The Mini-circle protein from Actinomycetes poses a problem of mixed chemistry. Its site sets tryptophans and other nonpolar side chains among acidic and basic groups, so a binder must cover greasy surface while accommodating charges of both signs.

Target sequence: MTWTTPEVQRPDRTYTADERTALETALDFQRATFLHKCGGLNGEQLVMRPVGRSTLSLLGLARHLAGVERWWFRNHLDGEKDLPWIFFTEDNLEGDFDDGTAESARGDFEIYEREVAAARAAAARHSLDDTFRRPKGQVQDLRCLFLYMTEEYARHNGHADLVREHIDGRTGD

Starting sequence of the 67-residue helical minibinder: SILEAALAFLRRNPDYYDEVVESEDEDESDYKLSILEQFLERRGVDEDDRVAIIAEVFDAFEEERRQ

Modelled complex:
């Protein structure tokens, strides 16, 4: 039996919350939306680049988002040191999008889910007012990081919508 | 030196440099810069020094490319 990505349901929406809960649930809704867009596909479907000249694939997006989660939450916010690079090397800095294969897809999605869990745990150790420094020296707090990450996911979920539609015609929100 | 290692890194990755400097999306540019930041961290560059070294190496690489 060929492995396929699990089907993921998004959580029910809430319409009132304190600030922290609102920010966390907005990001978690986008995380679930991404997995929902990827659900029920095999590795060959996950590596397809079906939109014109674009190099976007659902697997590439998963690998990319794993890196984004790891870098901002674990490395910058939480200060975790000596984290090895995932999905790219000094010889290929586009390895997140370039190097995924149908055969690596299962492992890559397992890594993505582990990075999300680790990022959530990293965020839980901080208040919204805790800060970190971006590579150009600007100071950002966790409140703004949640907003940034929600924006990052929303943009890529729009990409995933179109990629998924071209793979098997499945549309939607 | 650390500067020479970072310049060699950019020479091997000219598309990376272009993506960082040409991006209109500051957040995406900063994420890409984190790759060079991690390169420096692995070579023992202290957090307080990375911002200045990144700026210096980018200036040096831009000058090198004009020649």
């Amino acid at each position: 039996m060929t492995w396929t990505t699990p089907e993921v349901q998004r959580p029910d929406r809430t319409y009132t919350a304190d600030e922290r809960t609102a920010l966390e649930t907005a990001l978690d809704f986008q995380r679930a939306t991404f997995l929902h867009k990827c659900g029920g596909l095999n590795g060959e479907q996950l590596v397809m680049r079906p939109v014109g000249r674009s190099t976007l694939s659902l697997l590439g997006l998963a690998r990319h988002l794993a890196g984004v989660e790891r870098w901002w939450f674990r490395n910058h916010l939480d200060g975790e040191k000596d984290l090895p690079w995932i999905f790219f090397t000094e010889d290929n800095l586009e390895g997140d999008f370039d190097d995924g294969t149908a055969e690596s897809a299962r492992g890559d999605f397992e890594i993505y889910e582990r990075e999300v869990a680790a990022a959530r745990a990293a965020a839980a150790r901080h208040s919204l007012d805790d800060t970190f420094r971006r590579p150009k020296g600007q100071v950002q707090d966790l409140r703004c990081l949640f907003l940034y990450m929600t924006e990052e996911y929303a943009r890529h979920n729009g990409h995933a919508d179109l990629v998924r539609e071209h793979i098997d015609g499945r549309t939607g929100d | 030196s650390i500067l020479e290692a970072a310049l060699a890194f950019l020479r091997r990755n000219p598309d990376y440099y272009d993506e960082v400097v040409e991006s209109e999306d500051e957040d995406e540019s900063d994420y890409k810069l984190s790759i060079l930041e991690q390169f420096l961290e692995r070579r023992g560059v202290d957090e307080d020094d990375r911002v200045a070294i990144i700026a210096e190496v980018f200036d040096a690489f831009e000058e090198e490319r004009r020649q």

Nothing here is measured in a lab: every structure and every effect comes from a computed prediction. Each mutant is built on the template, the best design so far, and its mutations carry forward only if it becomes the new template. Mutated residues always belong to the binder.

## Mutant 1: E28N and V51D

E28, on helix 3, pairs with target R155 near the like-charged E152, while V51, on helix 4, rests against target K136 and G137. The double mutation is predicted to be damaging. No reliable binding geometry emerges, so contacts cannot explain why.

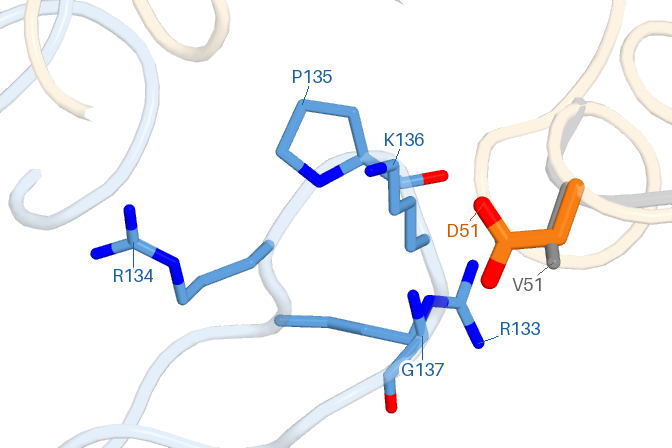
V51D laid onto the template's pose near target R133 to G137, with the old side chain gray, the new one orange and target residues blue. These views use one predicted model apiece and draw its polar contacts as dashes; the discussion ignores those that don't recur across predictions.

## Mutant 2: S34M and E47L

S34, midway along helix 3, touches target W71, and E47, on helix 4, forms a salt bridge with target R133. The pair is predicted to be tolerated, and the template stays. Methionine extends to target W72 and H76, but leucine gives up the bridge, so gain and loss may cancel.

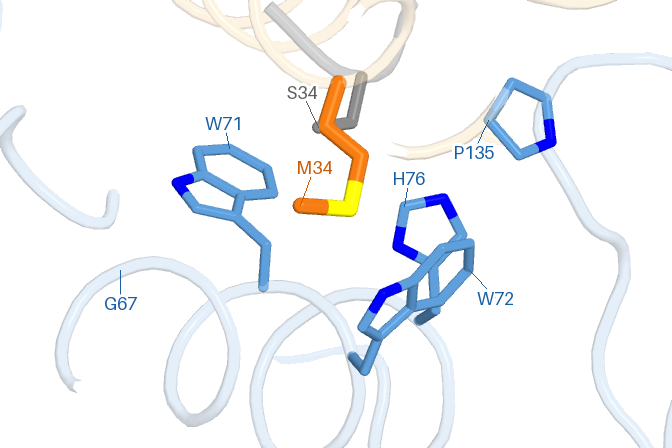
S34M beside target W71, W72, H76 and P135.

## Mutant 3: E26D and S34M

E26, at the start of helix 3, pairs with target K136 and hydrogen bonds to Q138; S34 touches target W71. The calculation strongly favors this mutant, which becomes the template. D26 keeps the bridge and adds a backbone hydrogen bond with target R134, while M34 spans target W71, W72, H76 and P135. Fuller nonpolar packing and a shorter acid may both help, though neither is tested alone.

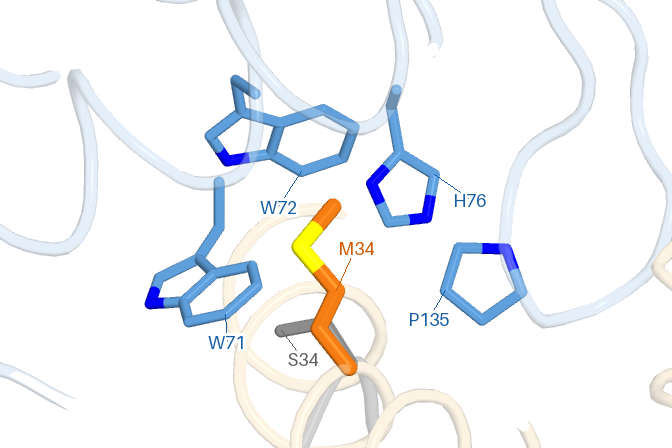
S34M among target W71, W72, H76 and P135.

## Mutant 4: D25E and Q38M

Loop residue D25 has no lasting partner; Q38, on helix 3, lies against target W71 and W85 and hydrogen bonds to N75. These mutations are predicted to be very damaging. Methionine keeps both tryptophan contacts without the hydrogen bond, and binder Y31 and M34 lose some packing, suggesting a less well seated helix.

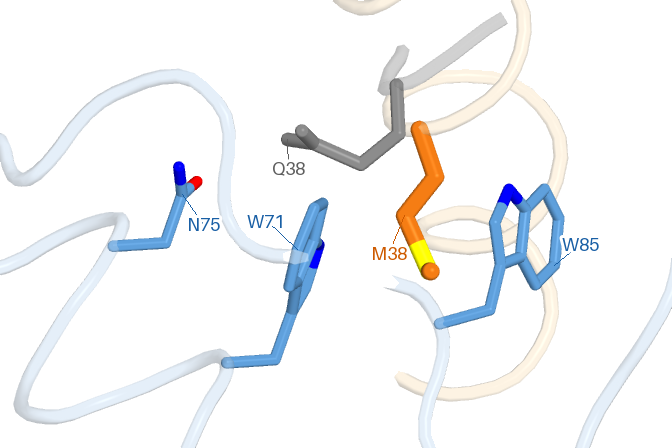
Q38M with target W71, N75 and W85.

## Mutant 5: D30S and V51A

D30, on helix 3, bridges target R134 and K136 and touches W72 and P135; V51 meets target K136 and G137. The calculation strongly disfavors the pair. Serine hydrogen bonds to R134 and alanine only grazes P135, so lost charge pairing and lost bulk are both plausible causes.

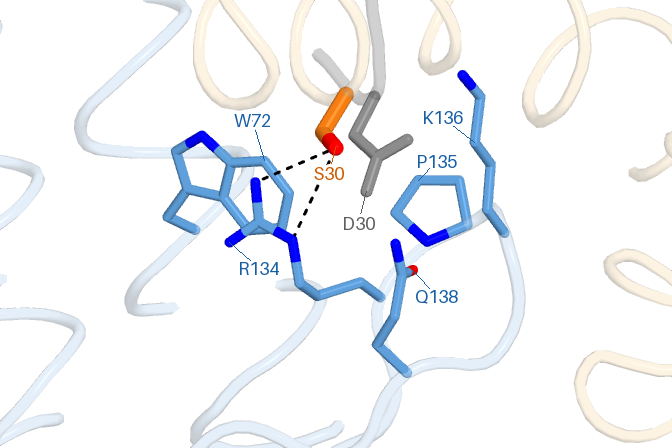
D30S with target W72, R134, P135 and K136.

## Mutant 6: D25Y and D30I

D25 lacks a regular contact, whereas D30 pairs with target R134 and K136. Heavy damage is predicted, and the binder cannot be placed with confidence. Putting a hydrocarbon beside those positive charges may be responsible.

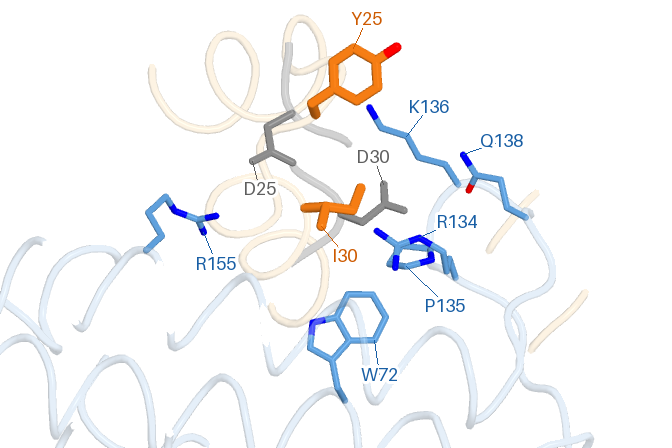
D30I and D25Y with target W72, R134, K136 and R155.

## Mutant 7: D27E and D30E

Both helix 3 aspartates pair with target R134; D27 also touches target Y148, and D30 bridges target K136. Lengthening them is strongly disfavored by the calculation. E27 switches to target R155, close to the acidic E151 and E152, and E30 loses K136. Since charge is conserved, reach probably matters.

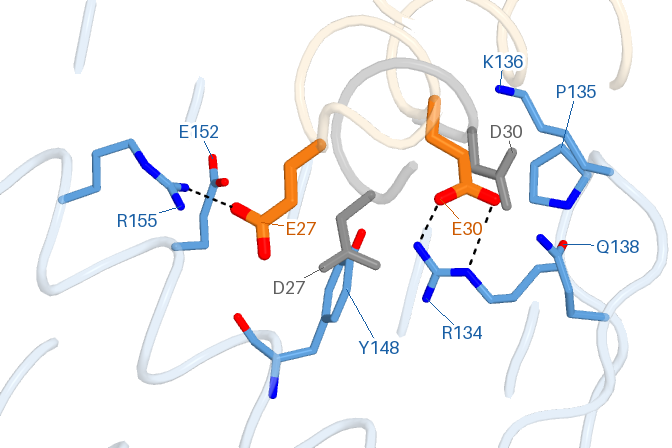
D30E and D27E with target R134, K136, Y148, E152 and R155.

## Mutant 8: S29A and Q38Y

On helix 3, S29 hydrogen bonds to target K136, and Q38 contacts target W71, N75 and W85. The mutant is predicted to be severely damaging. Tyrosine lies on target P84 and W85, alanine merely brushes K136, and binder D30 loses that lysine too. A loosened hold on K136 may be the cause.

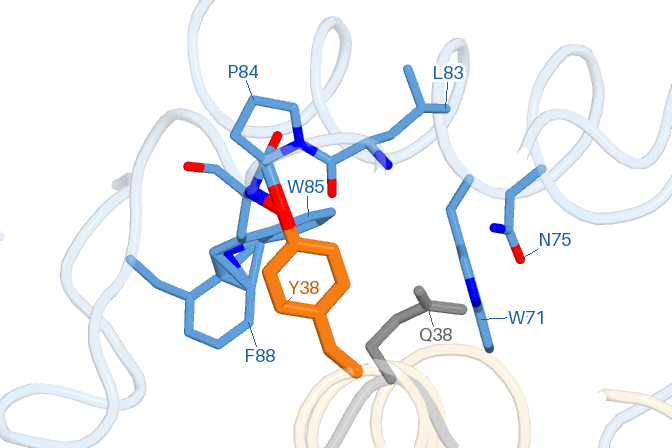
Q38Y with target W71, N75, P84 and W85.

## Mutant 9: D27W and L33K

D27 engages target R134 and Y148, and L33, further along helix 3, covers target P135 and K136. The calculation disfavors this combination. The binder shifts, tryptophan finds no stable partner, and the new lysine hardly meets K136, perhaps because their charges repel.

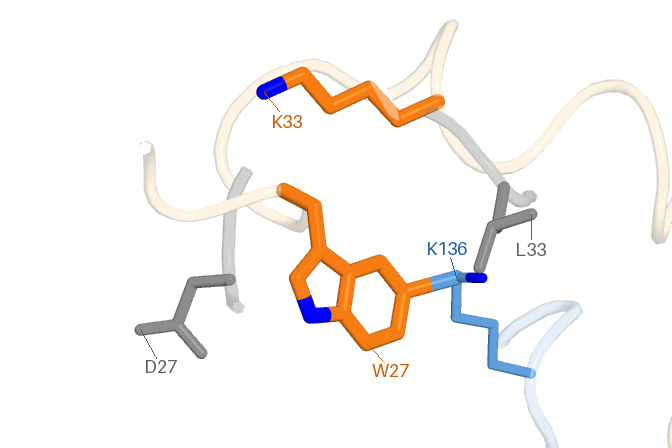
D27W and L33K near target K136, with the template laid onto the mutant's pose.

## Mutant 10: Y31E and E47Q

Y31, on helix 3, nestles among target H64, G67, V68, W71 and W72 and bonds to the V68 backbone; E47 now only skims target R133. The mutations are predicted to be advantageous and enter the template. E31 hydrogen bonds to H64, Q47 to the target N75 backbone, and binder E37 to W71. These polar links may outweigh the lost ring packing and the nearness of E31 to target E152.

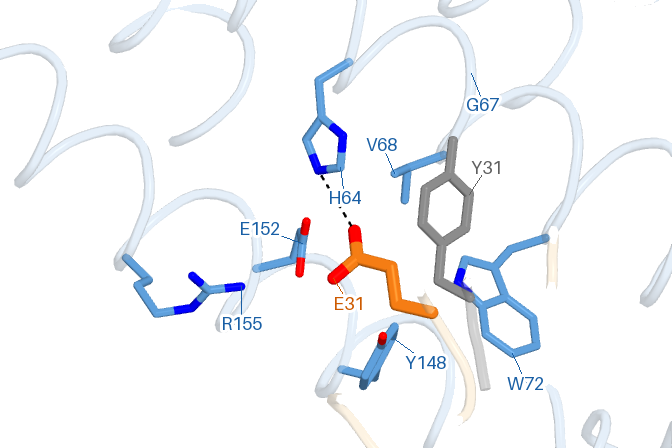
Y31E with target H64, V68, W72, Y148 and E152.

## Mutant 11: D27E and E41R

D27 pairs with target R134, while E41 touches target W71 and K81 and hydrogen bonds to N75. This mutant is strongly disfavored by the calculation. Arginine reaches the target E80 backbone, and E27 again fails to bridge R134, consistent with glutamate being too long there.

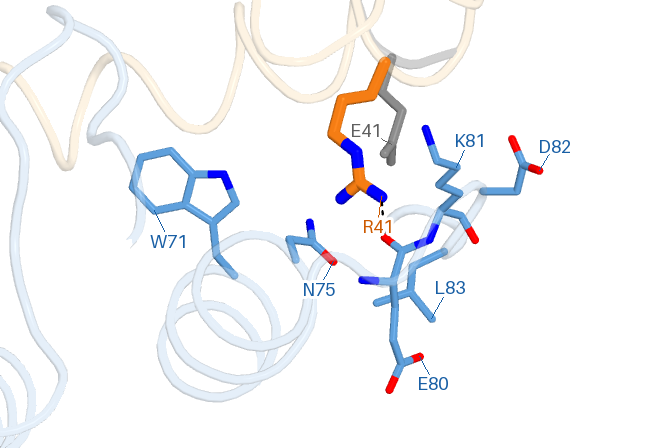
E41R with target W71, N75, E80 and K81.

## Mutant 12: D30N and R50Y

D30 bridges target R134 and bonds to the K136 backbone; R50, on helix 4, hydrogen bonds to target N75. The predicted damage is large. Asparagine preserves the packing and backbone bond but cannot form the salt bridge, and tyrosine makes no lasting contact. Charge at 30 probably matters, although losing R50 may contribute.

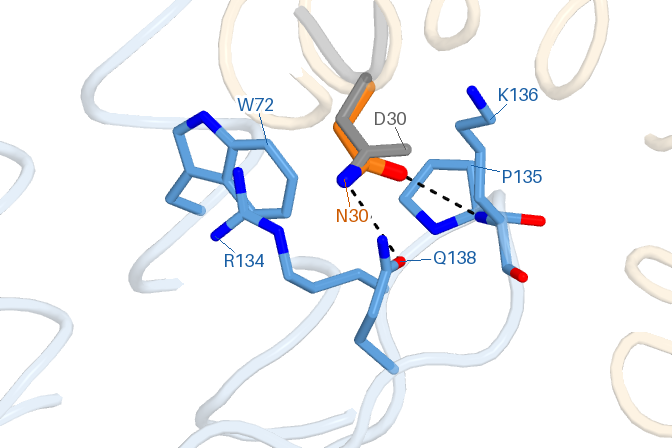
D30N with target W72, R134, K136 and Q138.

## Mutant 13: Y16F and L33Q

Y16, on helix 2, leans on target L93, and L33 on target P135 and K136. The calculation heavily disfavors the pair and yields no dependable complex. A polar amide may suit the proline poorly, but no contacts are available to confirm this.

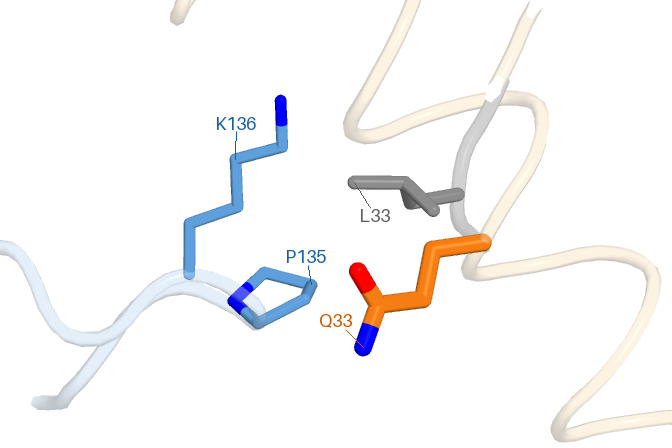
L33Q beside target P135 and K136.

## Mutant 14: L33A and R50N

L33 covers target P135 and K136, and R50 bonds to target N75. Shortening both is predicted to be very damaging. Alanine retains only P135, asparagine disengages, and binder D26 and D30 lose polar links to K136. Leucine's bulk may help position that target loop.

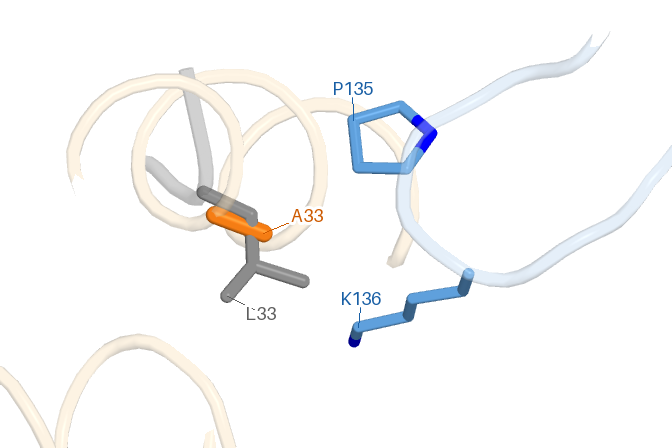
L33A beside target P135 and K136.

## Mutant 15: Q38Y and E41Q

Q38 sits against target W71, W85 and F88; E41 contacts target W71, N75 and K81. The changes are predicted to be tolerated, leaving the template as it is. Tyrosine meets W71, P84 and W85, and Q41 bonds to the target backbone at D82 and L83. A ring can apparently fit at 38, which casts suspicion on S29A in mutant 8, though the backgrounds differ.

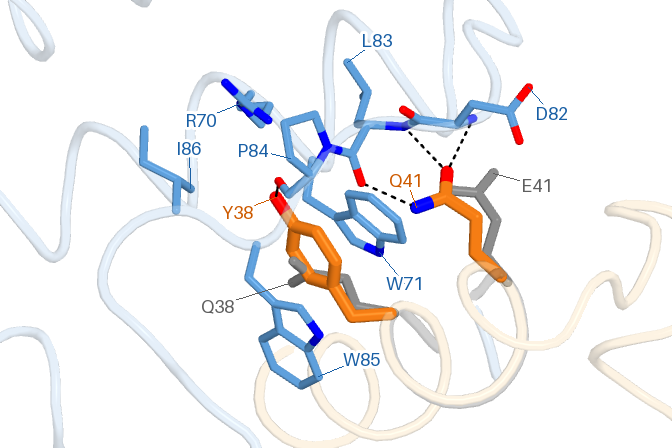
E41Q and Q38Y with target W71, D82, L83, P84 and W85.

## Mutant 16: N13H and R43V

Loop residue N13 touches target L93, and R43, late in helix 3, pairs with target E90. The calculation favors this mutant, making it the template. Histidine keeps L93 and hydrogen bonds to the E90 backbone, while valine has no regular partner. That bond, with new contacts from binder E31 to target Y148 and binder Q38 and F39 to target W85, may repay the lost bridge.

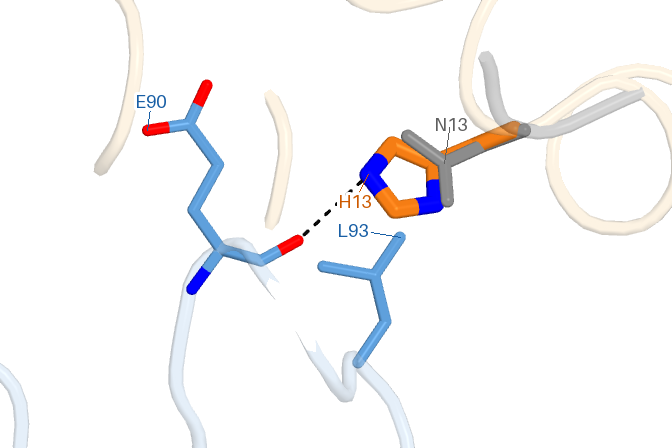
N13H with target E90 and L93.

## Mutant 17: E31F and M34W

E31 hydrogen bonds to target H64 and Y148, and M34 lies on target W71 and W72. Introducing both rings is predicted to be highly damaging. No trustworthy arrangement results, so crowding and lost hydrogen bonds remain conjectures.

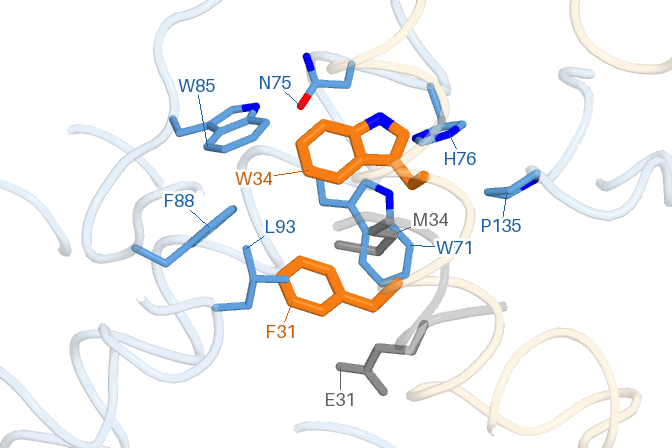
M34W and E31F with target W71, H76, W85 and F88.

## Mutant 18: E31L and E37I

E31 bonds to target H64 and Y148; E37, also on helix 3, bonds to target W71 and H76 and touches P135. The calculation strongly disfavors these replacements. Leucine meets target V68 and isoleucine keeps W71 and P135, but such packing seemingly cannot replace the hydrogen bonds.

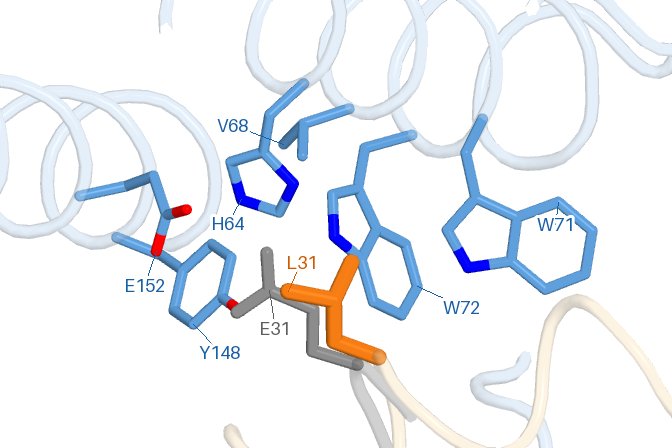
E31L with target H64, V68, Y148 and E152.

## Mutant 19: E37D and D46E

E37 contacts target W71, H76 and P135, and loop residue D46 pairs with target K81. These swaps are predicted to be very damaging. Both acids keep their polar links, but D37 loses packing against H76 and P135, and binder E31, M34 and Q38 each shed a contact. The shorter acid may pull helix 3 out of position.

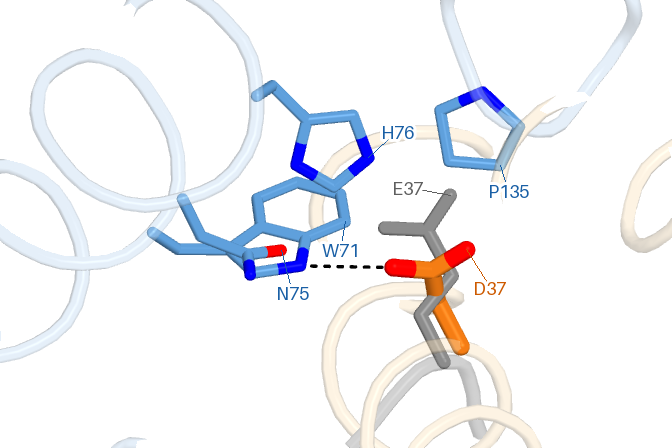
E37D with target W71, N75, H76 and P135.

## What the predictions favor

The best design is mutant 16, which carries N13H, E26D, Y31E, S34M, R43V and E47Q. The calculation strongly favors it over the start and models its interface with confidence.

Final sequence: SILEAALAFLRRHPDYYDEVVESEDDDESDEKLMILEQFLERVGVDQDDRVAIIAEVFDAFEEERRQ

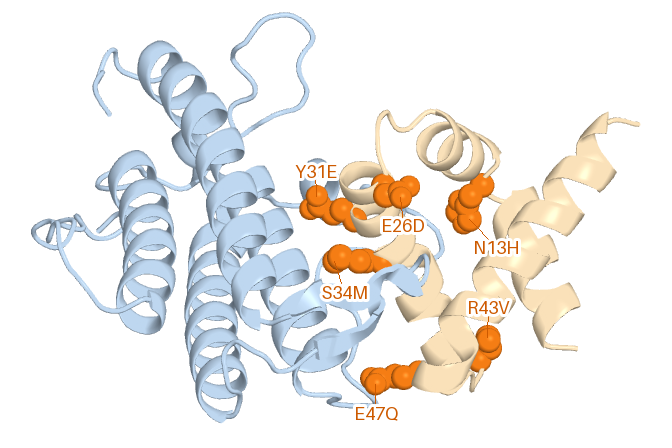
The final complex, with the target pale blue, the binder pale orange and side chains that differ from the start as orange spheres.

Because mutations come in pairs, preferences at single positions are inferences. Binder helix 3 carries most of the interface. Facing target R134 to K136, the predictions favor short acids at 26, 27 and 30, a hydrogen-bonding serine at 29 and leucine at 33. They favor flexible, nonpolar methionine at 34 against target W71 and W72, glutamate at 31 for target H64 and Y148, and glutamate at 37 for target W71 and H76.

Around this core, binder Q38, F39 and R42 cover target W85, with tyrosine at 38 tolerated alongside Q41. Binder F9, H13, Y16 and I35 surround target L93, and helix 4 is best left with arginine at 50 and valine at 51. The predictions argue against neutralizing or lengthening the aspartates at 27 and 30, making 33 small or polar, shortening 37, placing large rings at both 31 and 34, and trading the hydrogen-bonding glutamates for hydrocarbons.